Scientist: The target is the bacterial mercuric resistance operon regulatory protein: MEPFTIGKLARLSGVGVETVRFYERRGLIKQPAVKEGFRKYSEADAQRIRFIKRAQDLGFTLKEIKVLLELNADPRSTCADIKDQTEAKMKEVEEKIRDLKKMKKSLERLSVACGEGKKAIAHCEILNCFEPGWKCE

The starting nanobody, numbered sequentially, is: QVQLVESGGGLVQPGGSLRLSCAASGFTFRDYIMNWYRQVPGQGLEWVTSISDWNPALYADSVKGRFTVSRDNPKSTVSLQMNSLKPEDTGVYYCMARRPFLSGDDHWGQGTQVTVSS

Co-folded model of the target and the binder:
């Protein structure tokens, strides 16, 4: 039977060992005491890391994730508390989507401005757009 | 089989102390949030305290400063030291185990009676 080491934890959690150690340093998971010569982790540790990683993928910061973890552990907390955190994040994401759509449209205009793409690189207007001051179209 | 057995209840005078214990078996103790609840006569079930490996212990305002919860993972026990007891603390005290991030199965003990009376 494979011992439940930090390596097994990382594998079951879908992260690298360095990520597990990073979460330990940030106080997001508790490093178990050494017992019988090694640190024995558990499936609950893996579940906690999967929660943290999923929340990061949704755009939560580590500080915000610590709040979510504290709410989960507090029996006075309700689903409404978690919903509030989720809705605030959703509003942030909606603004990012709007900004990304504007960015996509700008890139589309730049692509069209280059025409057939046959110009020598010295004459390519797309590259001018990366100069300070936006020297294109 | 999951089992939680509370002990240490009894009759005590106001201002006195008791220490409750809950012995757990049938699950990986370290993985669970351990809780104490109480049923006070004429009232509903009241949360008293919680303790996990990941977060500081939490206490209801009514017991903060007087009660101290602790856990012993090697022995699979959680304890509640109750000091400066008041008649309002009278009730049946239940140990409860909950695994975070999994919905479903709260595990409850059968309770132990605490009576604070002259």
């Amino acid at each position: 039977m494979e011992p439940f080491t930090i390596g097994k934890l990382a594998r079951l959690s879908g992260v690298g060992v360095e990520t597990v150690r990073f979460y330990e340093r940030r106080g997001l998971i508790k490093q178990p005491a050494v017992k019988e010569g090694f640190r024995k982790y558990s499936e609950a540790d893996a579940q906690r890391i999967r929660f943290i990683k999923r929340a990061q993928d949704l755009g939560f910061t580590l500080k915000e994730i610590k709040v979510l973890l504290e709410l989960n552990a507090d029996p006075r907390s309700t689903c409404a508390d978690i919903k509030d955190q989720t809705e605030a994040k959703m509003k942030e994401v909606e603004e990012k989507i709007r900004d990304l759509k504007k960015m996509k449209k700008s890139l589309e205009r730049l692509s069209v401005a280059c025409g057939e793409g046959k110009k020598a690189i010295a004459h390519c207007e797309i590259l001018n757009c990366f100069e300070p001051g936006w020297k294109c179209e | 089989q999951v089992q939680l057995v509370e002990s240490g209840g009894g009759l005590v005078q106001p201002g006195g102390s008791l220490r409750l214990s809950c012995a757990a078996s049938g699950f990986t103790f370290r993985d669970y949030i351990m809780n104490w609840y109480r049923q006070v006569p004429g009232q509903g079930l009241e949360w008293v305290t919680s303790i996990s490996d990941w977060n500081p212990a939490l206490y209801a305002d009514s017991v903060k400063g007087r009660f101290t919860v602790s856990r012993d993972n090697p022995k699979s026990t959680v304890s509640l030291q109750m000091n400066s007891l008041k008649p309002e603390d009278t009730g049946v005290y239940y140990c409860m185990a909950r695994r975070p991030f999994l919905s479903g199965d709260d595990h409850w003990g059968q309770g132990t009676q605490v009576t604070v009376s002259s």

Colleague: Every structure and binding effect here is a prediction, not a measurement.

Scientist: One mutant combines R30L and S50L. In the nanobody, R30 in CDR1 forms a salt bridge with target D45, and S50 in CDR2 grazes target P75. Is it predicted to bind less well?

Colleague: Yes, it is predicted to bind much less well, with no reliable placement on the target. Leucine cannot form that salt bridge, though either replacement could be responsible. The starting design remains our template, the best so far.

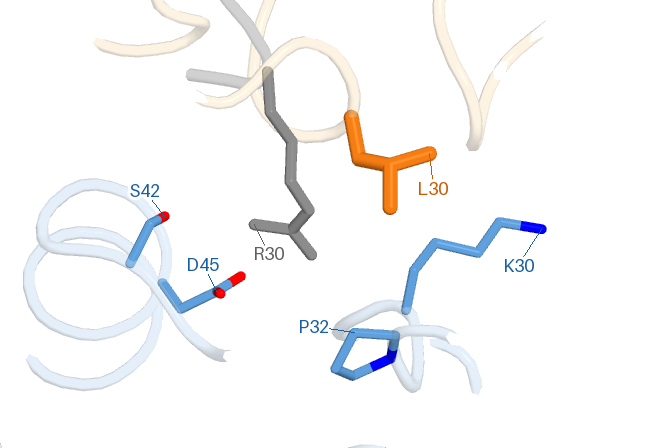
R30L near target K30, P32, S42 and D45, with the old side chain gray, the new one orange and target residues blue. Here and below, any dashes link polar atoms that lie close in one sampled model; the description keeps to bonds found in a majority of the models.

Scientist: Is R30Y with D53E and P100G expected to keep, gain or lose binding? D53 in CDR2 rests against target K30, and P100 in CDR3 brushes target Q47 and N72.

Colleague: Likely to lose a great deal, and the pose is uncertain. Position 30 again loses its charge, and glycine may loosen CDR3.

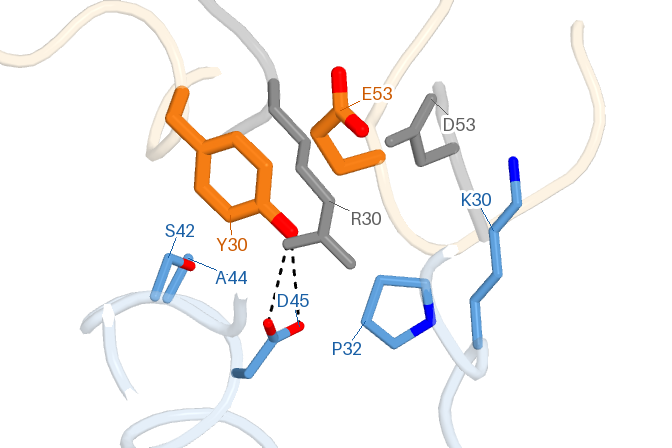
R30Y and D53E near target K30, S42 and D45.

Scientist: Would R30L, D53Y and R98V disrupt binding? Unlike R30 and D53, R98 in CDR3 has no lasting target contact.

Colleague: Yes, severe disruption is predicted. Removing the charges facing target D45 and K30 may spoil the electrostatic match.

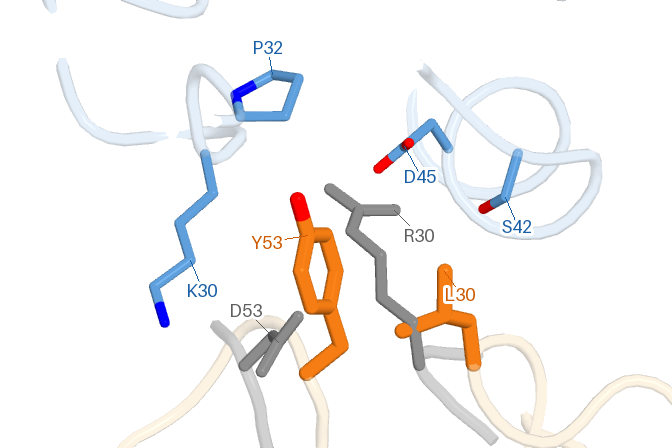
D53Y and R30L near target K30, P32 and D45.

Scientist: Take D31N, S50G and L58Y. D31 in CDR1 hydrogen-bonds to target S42 and touches target A44, while L58 in CDR2 lies against target D74. Is binding expected to weaken?

Colleague: Yes, sharply, in the prediction. Without a dependable pose, contacts cannot explain why.

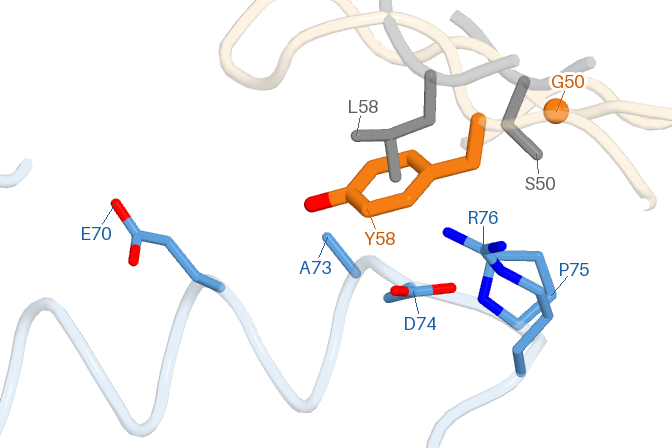
L58Y and S50G near target A73, D74 and P75.

Scientist: What is expected of D31S, L58K and Y59F? Y59 in CDR2 only skims target R76.

Colleague: A large predicted loss, with no settled binding mode. Both this and the previous mutant give up D31, so its hydrogen bond may matter, but both also change position 58.

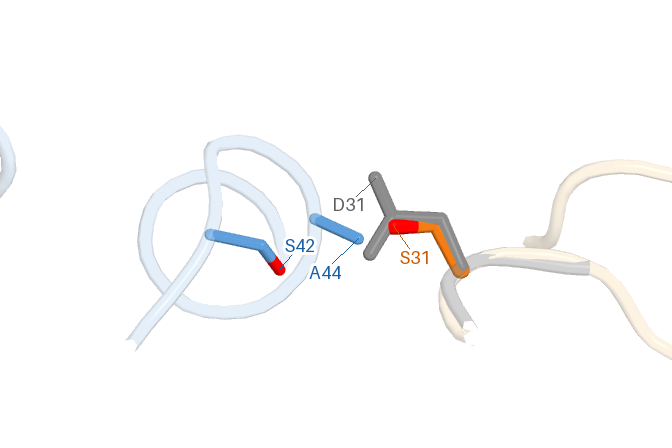
D31S laid onto the template's pose, beside target S42 and A44.

Scientist: Would L58K with F101L disrupt binding? F101 in CDR3 nestles among target R48, F51, L69 and N72.

Colleague: No, it is predicted to enhance binding, and this becomes the template. K58 forms a salt bridge with target D74. L101 keeps the phenylalanine's neighbors and adds backbone hydrogen bonds to target Q47 and N72, perhaps because a smaller side chain lets the loop sit closer. Either replacement could supply the gain.

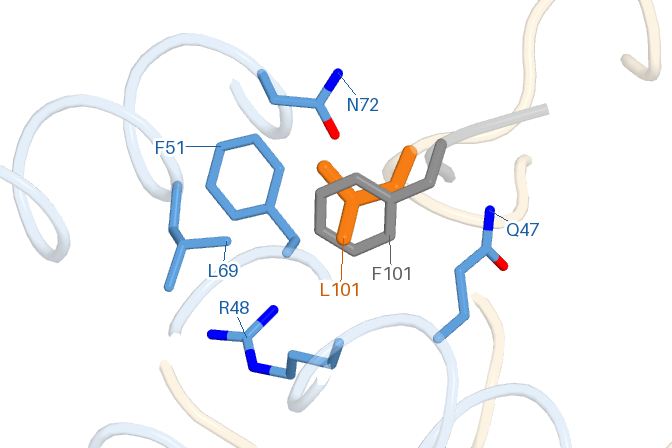
F101L among target Q47, R48, F51, L69 and N72.

Scientist: Would you anticipate a drop in predicted binding from I33F, S50Q and P100L? I33 in CDR1 touches target A73, while S50 and P100 make only glancing contact.

Colleague: Yes, a large drop is expected, and the complex is too uncertain to interpret. All three add bulk, but crowding is only a guess.

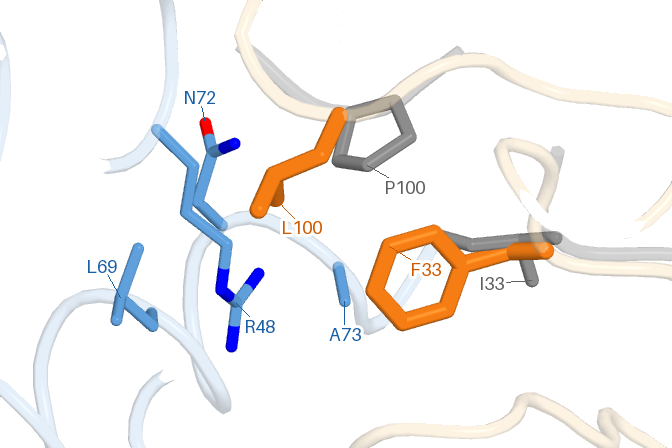
P100L and I33F near target R48, L69, N72 and A73.

Scientist: How should R30H with R99W fare? Besides its salt bridge, R30 now touches target P32 and hydrogen-bonds to the backbone of target K30. R99 in CDR3 meets target A44 and hydrogen-bonds to target Q47.

Colleague: It is likely to lose heavily, with no credible pose. Neither ring offers arginine's reach and steady positive charge, which those polar contacts may need.

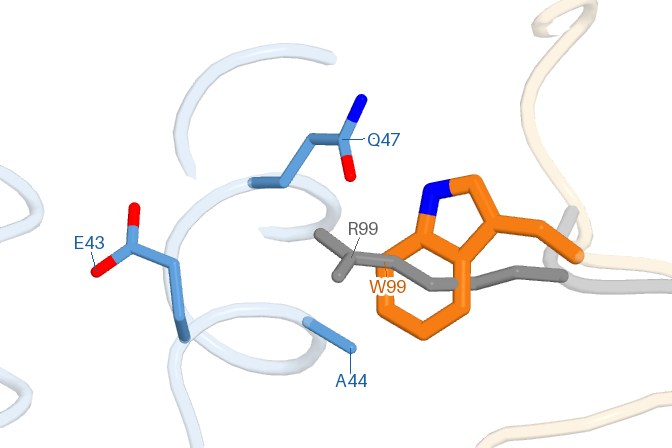
R99W laid onto the template's pose, near target E43, A44 and Q47.

Scientist: Would S50Q, N55L and Y59R, all in CDR2, disturb binding? The old residues lightly touch target P75, target E70 and A73, and target R76, respectively.

Colleague: No, binding is predicted to improve, so all three enter the template. Q50 hydrogen-bonds to the backbone of target A73, and L55 leans against target E70. R59 makes no consistent contact, and D53 loses a backbone hydrogen bond to target K30. Glutamine's longer reach and leucine's packing plausibly help, though Q50 was also in a mutant that fared badly.

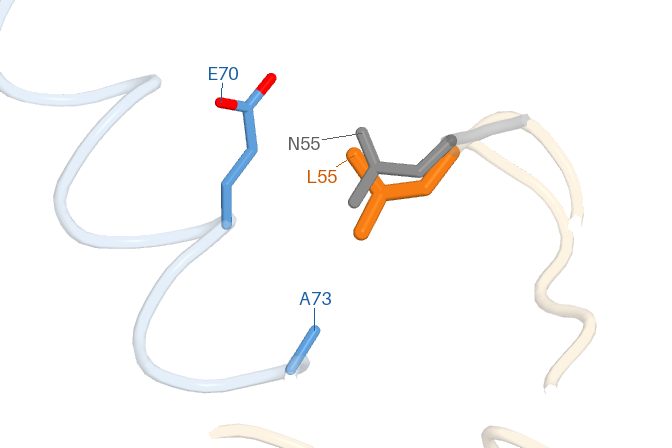
N55L beside target E70 and A73.

Scientist: Consider D31I, Q50Y and L55Y. Q50 and L55 have the contacts you just described, and D31 bonds to target S42 but sits near the like charge of target D45. Is this mutant expected to bind less well than the template?

Colleague: Yes, predicted binding falls, so the template stays. I31 retains only the contact with target A44. Y50 lies along target A73, D74 and P75 without the hydrogen bond. Y55 bonds to target R48 and touches target L69, E70 and A73, while R30 switches its backbone bond from target K30 to K40. The added packing may not repay the bonds lost at 31 and 50.

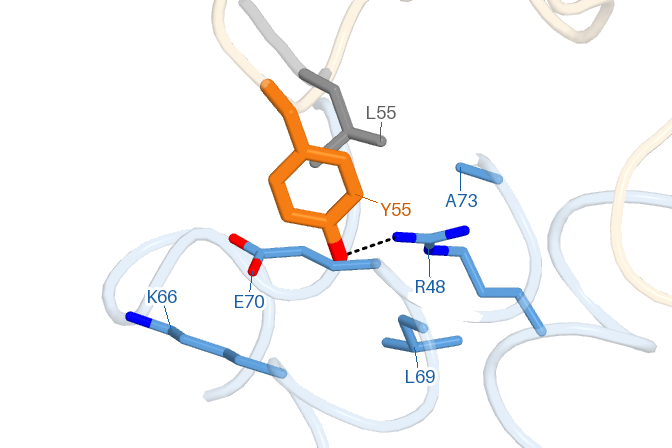
L55Y among target R48, K66, L69, E70 and A73.

Scientist: Should R30G, I33F and D53S keep, gain or lose binding? R30 and D53 both engage target K30, and I33 still meets target A73.

Colleague: A steep loss is likely, with no trustworthy pose. Glycine removes the whole side chain that reaches target D45, fitting the pattern at position 30, though D53 goes too.

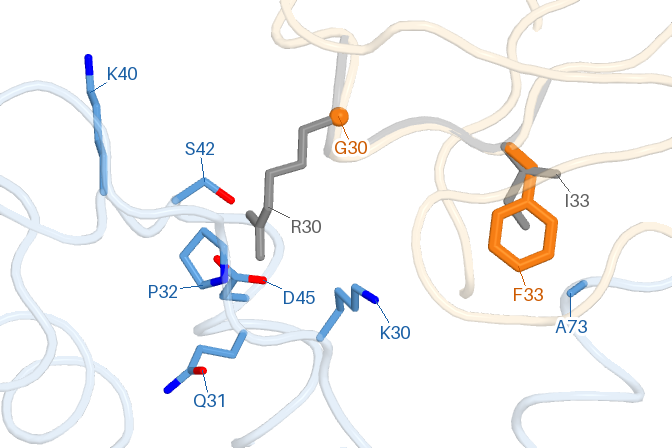
R30G and I33F laid onto the template's pose, near target K30, P32, D45 and A73.

Scientist: Would K58L, L102N and D106Y disrupt binding? K58 pairs with target D74. In CDR3, L102 grazes target Q47 and D106 has no regular contact.

Colleague: No, predicted binding is about the same, and the template is unchanged. L58 still touches target D74, N102 hydrogen-bonds to target Q47, and R98 gains a bond to the backbone of target N72. Y106 stays uninvolved. The salt bridge may be dispensable, or the new bonds may compensate.

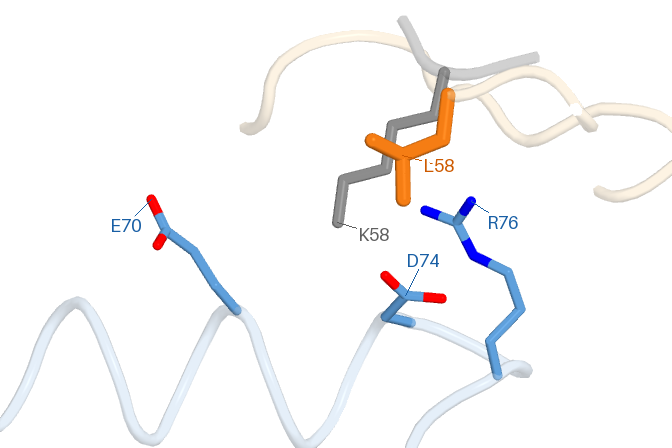
K58L near target E70, D74 and R76.

Scientist: Would you expect D53Y, W54M and R98W to bind less well? D53 touches target K30, W54 in CDR2 rests against target R48, and R98 brushes target P75.

Colleague: Yes, the mutant is predicted to bind far less well, and its position is unresolved. Methionine lacks tryptophan's broad face, but the two new aromatic rings could equally be the problem.

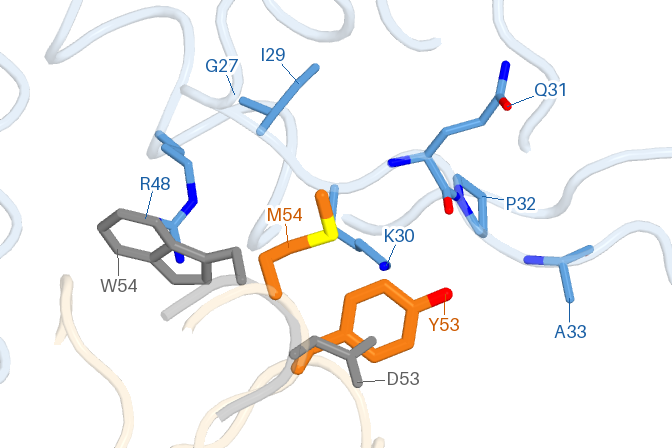
W54M and D53Y laid onto the template's pose, near target G27, K30 and R48.

Scientist: What is the expectation for I33F, P100L and L102N? I33 touches target A73, P100 skims target Q47, R48 and N72, and L102 skims target Q47.

Colleague: A likely gain, making this the template. L100 fits against target R48, L69, N72 and A73, F33 keeps the contact with target A73, and N102 has no stable partner. W54 leaves target R48, gaining a hydrogen bond to the backbone of target G27 and contacts with target K66 and E70. R99 loses its bond to target Q47, and L101 its packing against target N72.

Leucine plausibly fills space that proline left open. Yet I33F and P100L fared badly earlier, without L55, R59 and N102, so their effect seems to depend on the surrounding sequence.

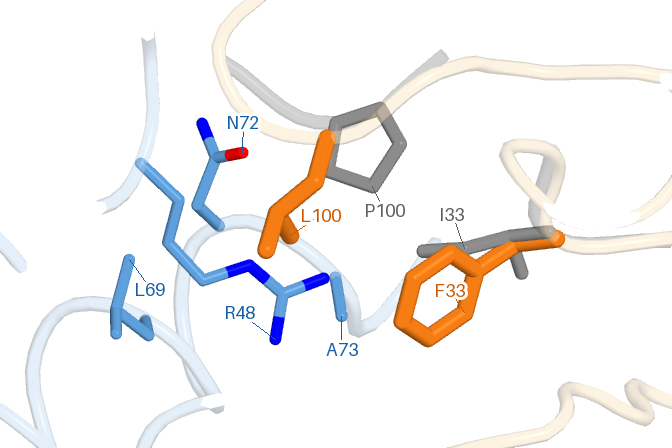
P100L and I33F near target R48, L69, N72 and A73.

Scientist: Would W54Y, R99K and L100P disrupt binding? W54 now bonds to target G27 and lies against target L28, K66, L69 and E70. R99 touches target A44, and L100 has its new packing.

Colleague: Yes, the prediction is severe disruption, with no clear pose. Tyrosine may not reproduce tryptophan's fit, and proline probably surrenders the leucine's contacts.

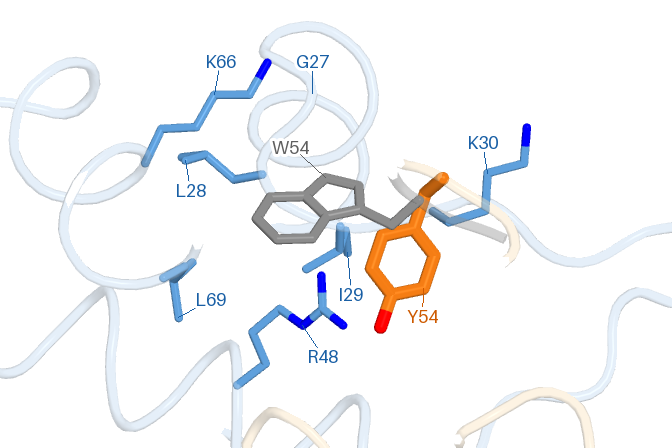
W54Y laid onto the template's pose, near target G27, L28, K66 and L69.

Scientist: Are D53G, R98N and L100R predicted to reduce binding? D53 and R98 just brush target K30 and P75, respectively, and L100 sits between target R48 and A73.

Colleague: Yes, a large reduction is predicted, with no convincing placement. Arginine would put a positive charge beside target R48 and the nonpolar L69, a plausible but unisolated cause.

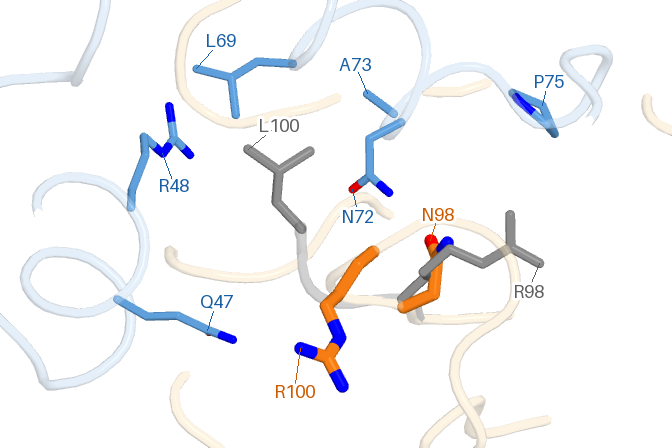
L100R and R98N laid onto the template's pose, near target R48, L69, N72 and P75.

Scientist: Should Q50W, W54Y and L100S keep, gain or lose binding? Q50 and W54 bond to the target backbone at A73 and G27, and L100 packs beside target L69.

Colleague: They are likely to lose a lot, leaving the pose in doubt. Both backbone bonds are at risk, and serine is probably too small to replace leucine.

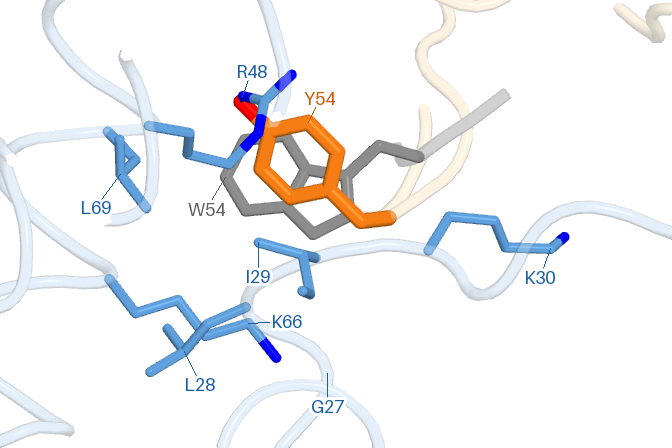
W54Y near target G27, L28, K66 and L69.

Scientist: Which design is best overall?

Colleague: The one carrying I33F, S50Q, N55L, L58K, Y59R, P100L, F101L and L102N. It has a confidently modelled interface and far better predicted binding than the start: QVQLVESGGGLVQPGGSLRLSCAASGFTFRDYFMNWYRQVPGQGLEWVTQISDWLPAKRADSVKGRFTVSRDNPKSTVSLQMNSLKPEDTGVYYCMARRLLNSGDDHWGQGTQVTVSS

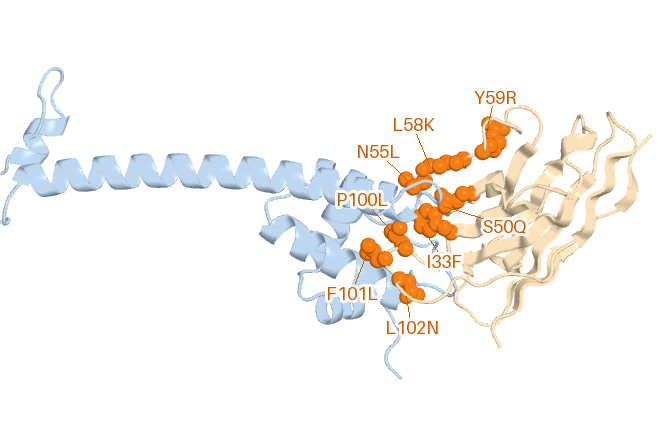
The final complex, with the target pale blue, the nanobody pale orange and the changed side chains as orange spheres.

Scientist: What does this target want from a binder?

Colleague: The predictions favor leucines at nanobody positions 100 and 101, against the helical patch around target R48, F51 and L69, and tryptophan at 54, bonding to target G27. They favor arginine at 30 for target D45, aspartate at 31 for target S42, and glutamine at 50 for the backbone of target A73. F33, L55, R99 and framework W47 add packing, while K58 suits target D74 but seems replaceable.

They disfavor replacing R30, D31, D53 or W54 and, once leucine is at 100, exchanging it for proline, serine or arginine. Since replacements always come in groups, these preferences are inferences.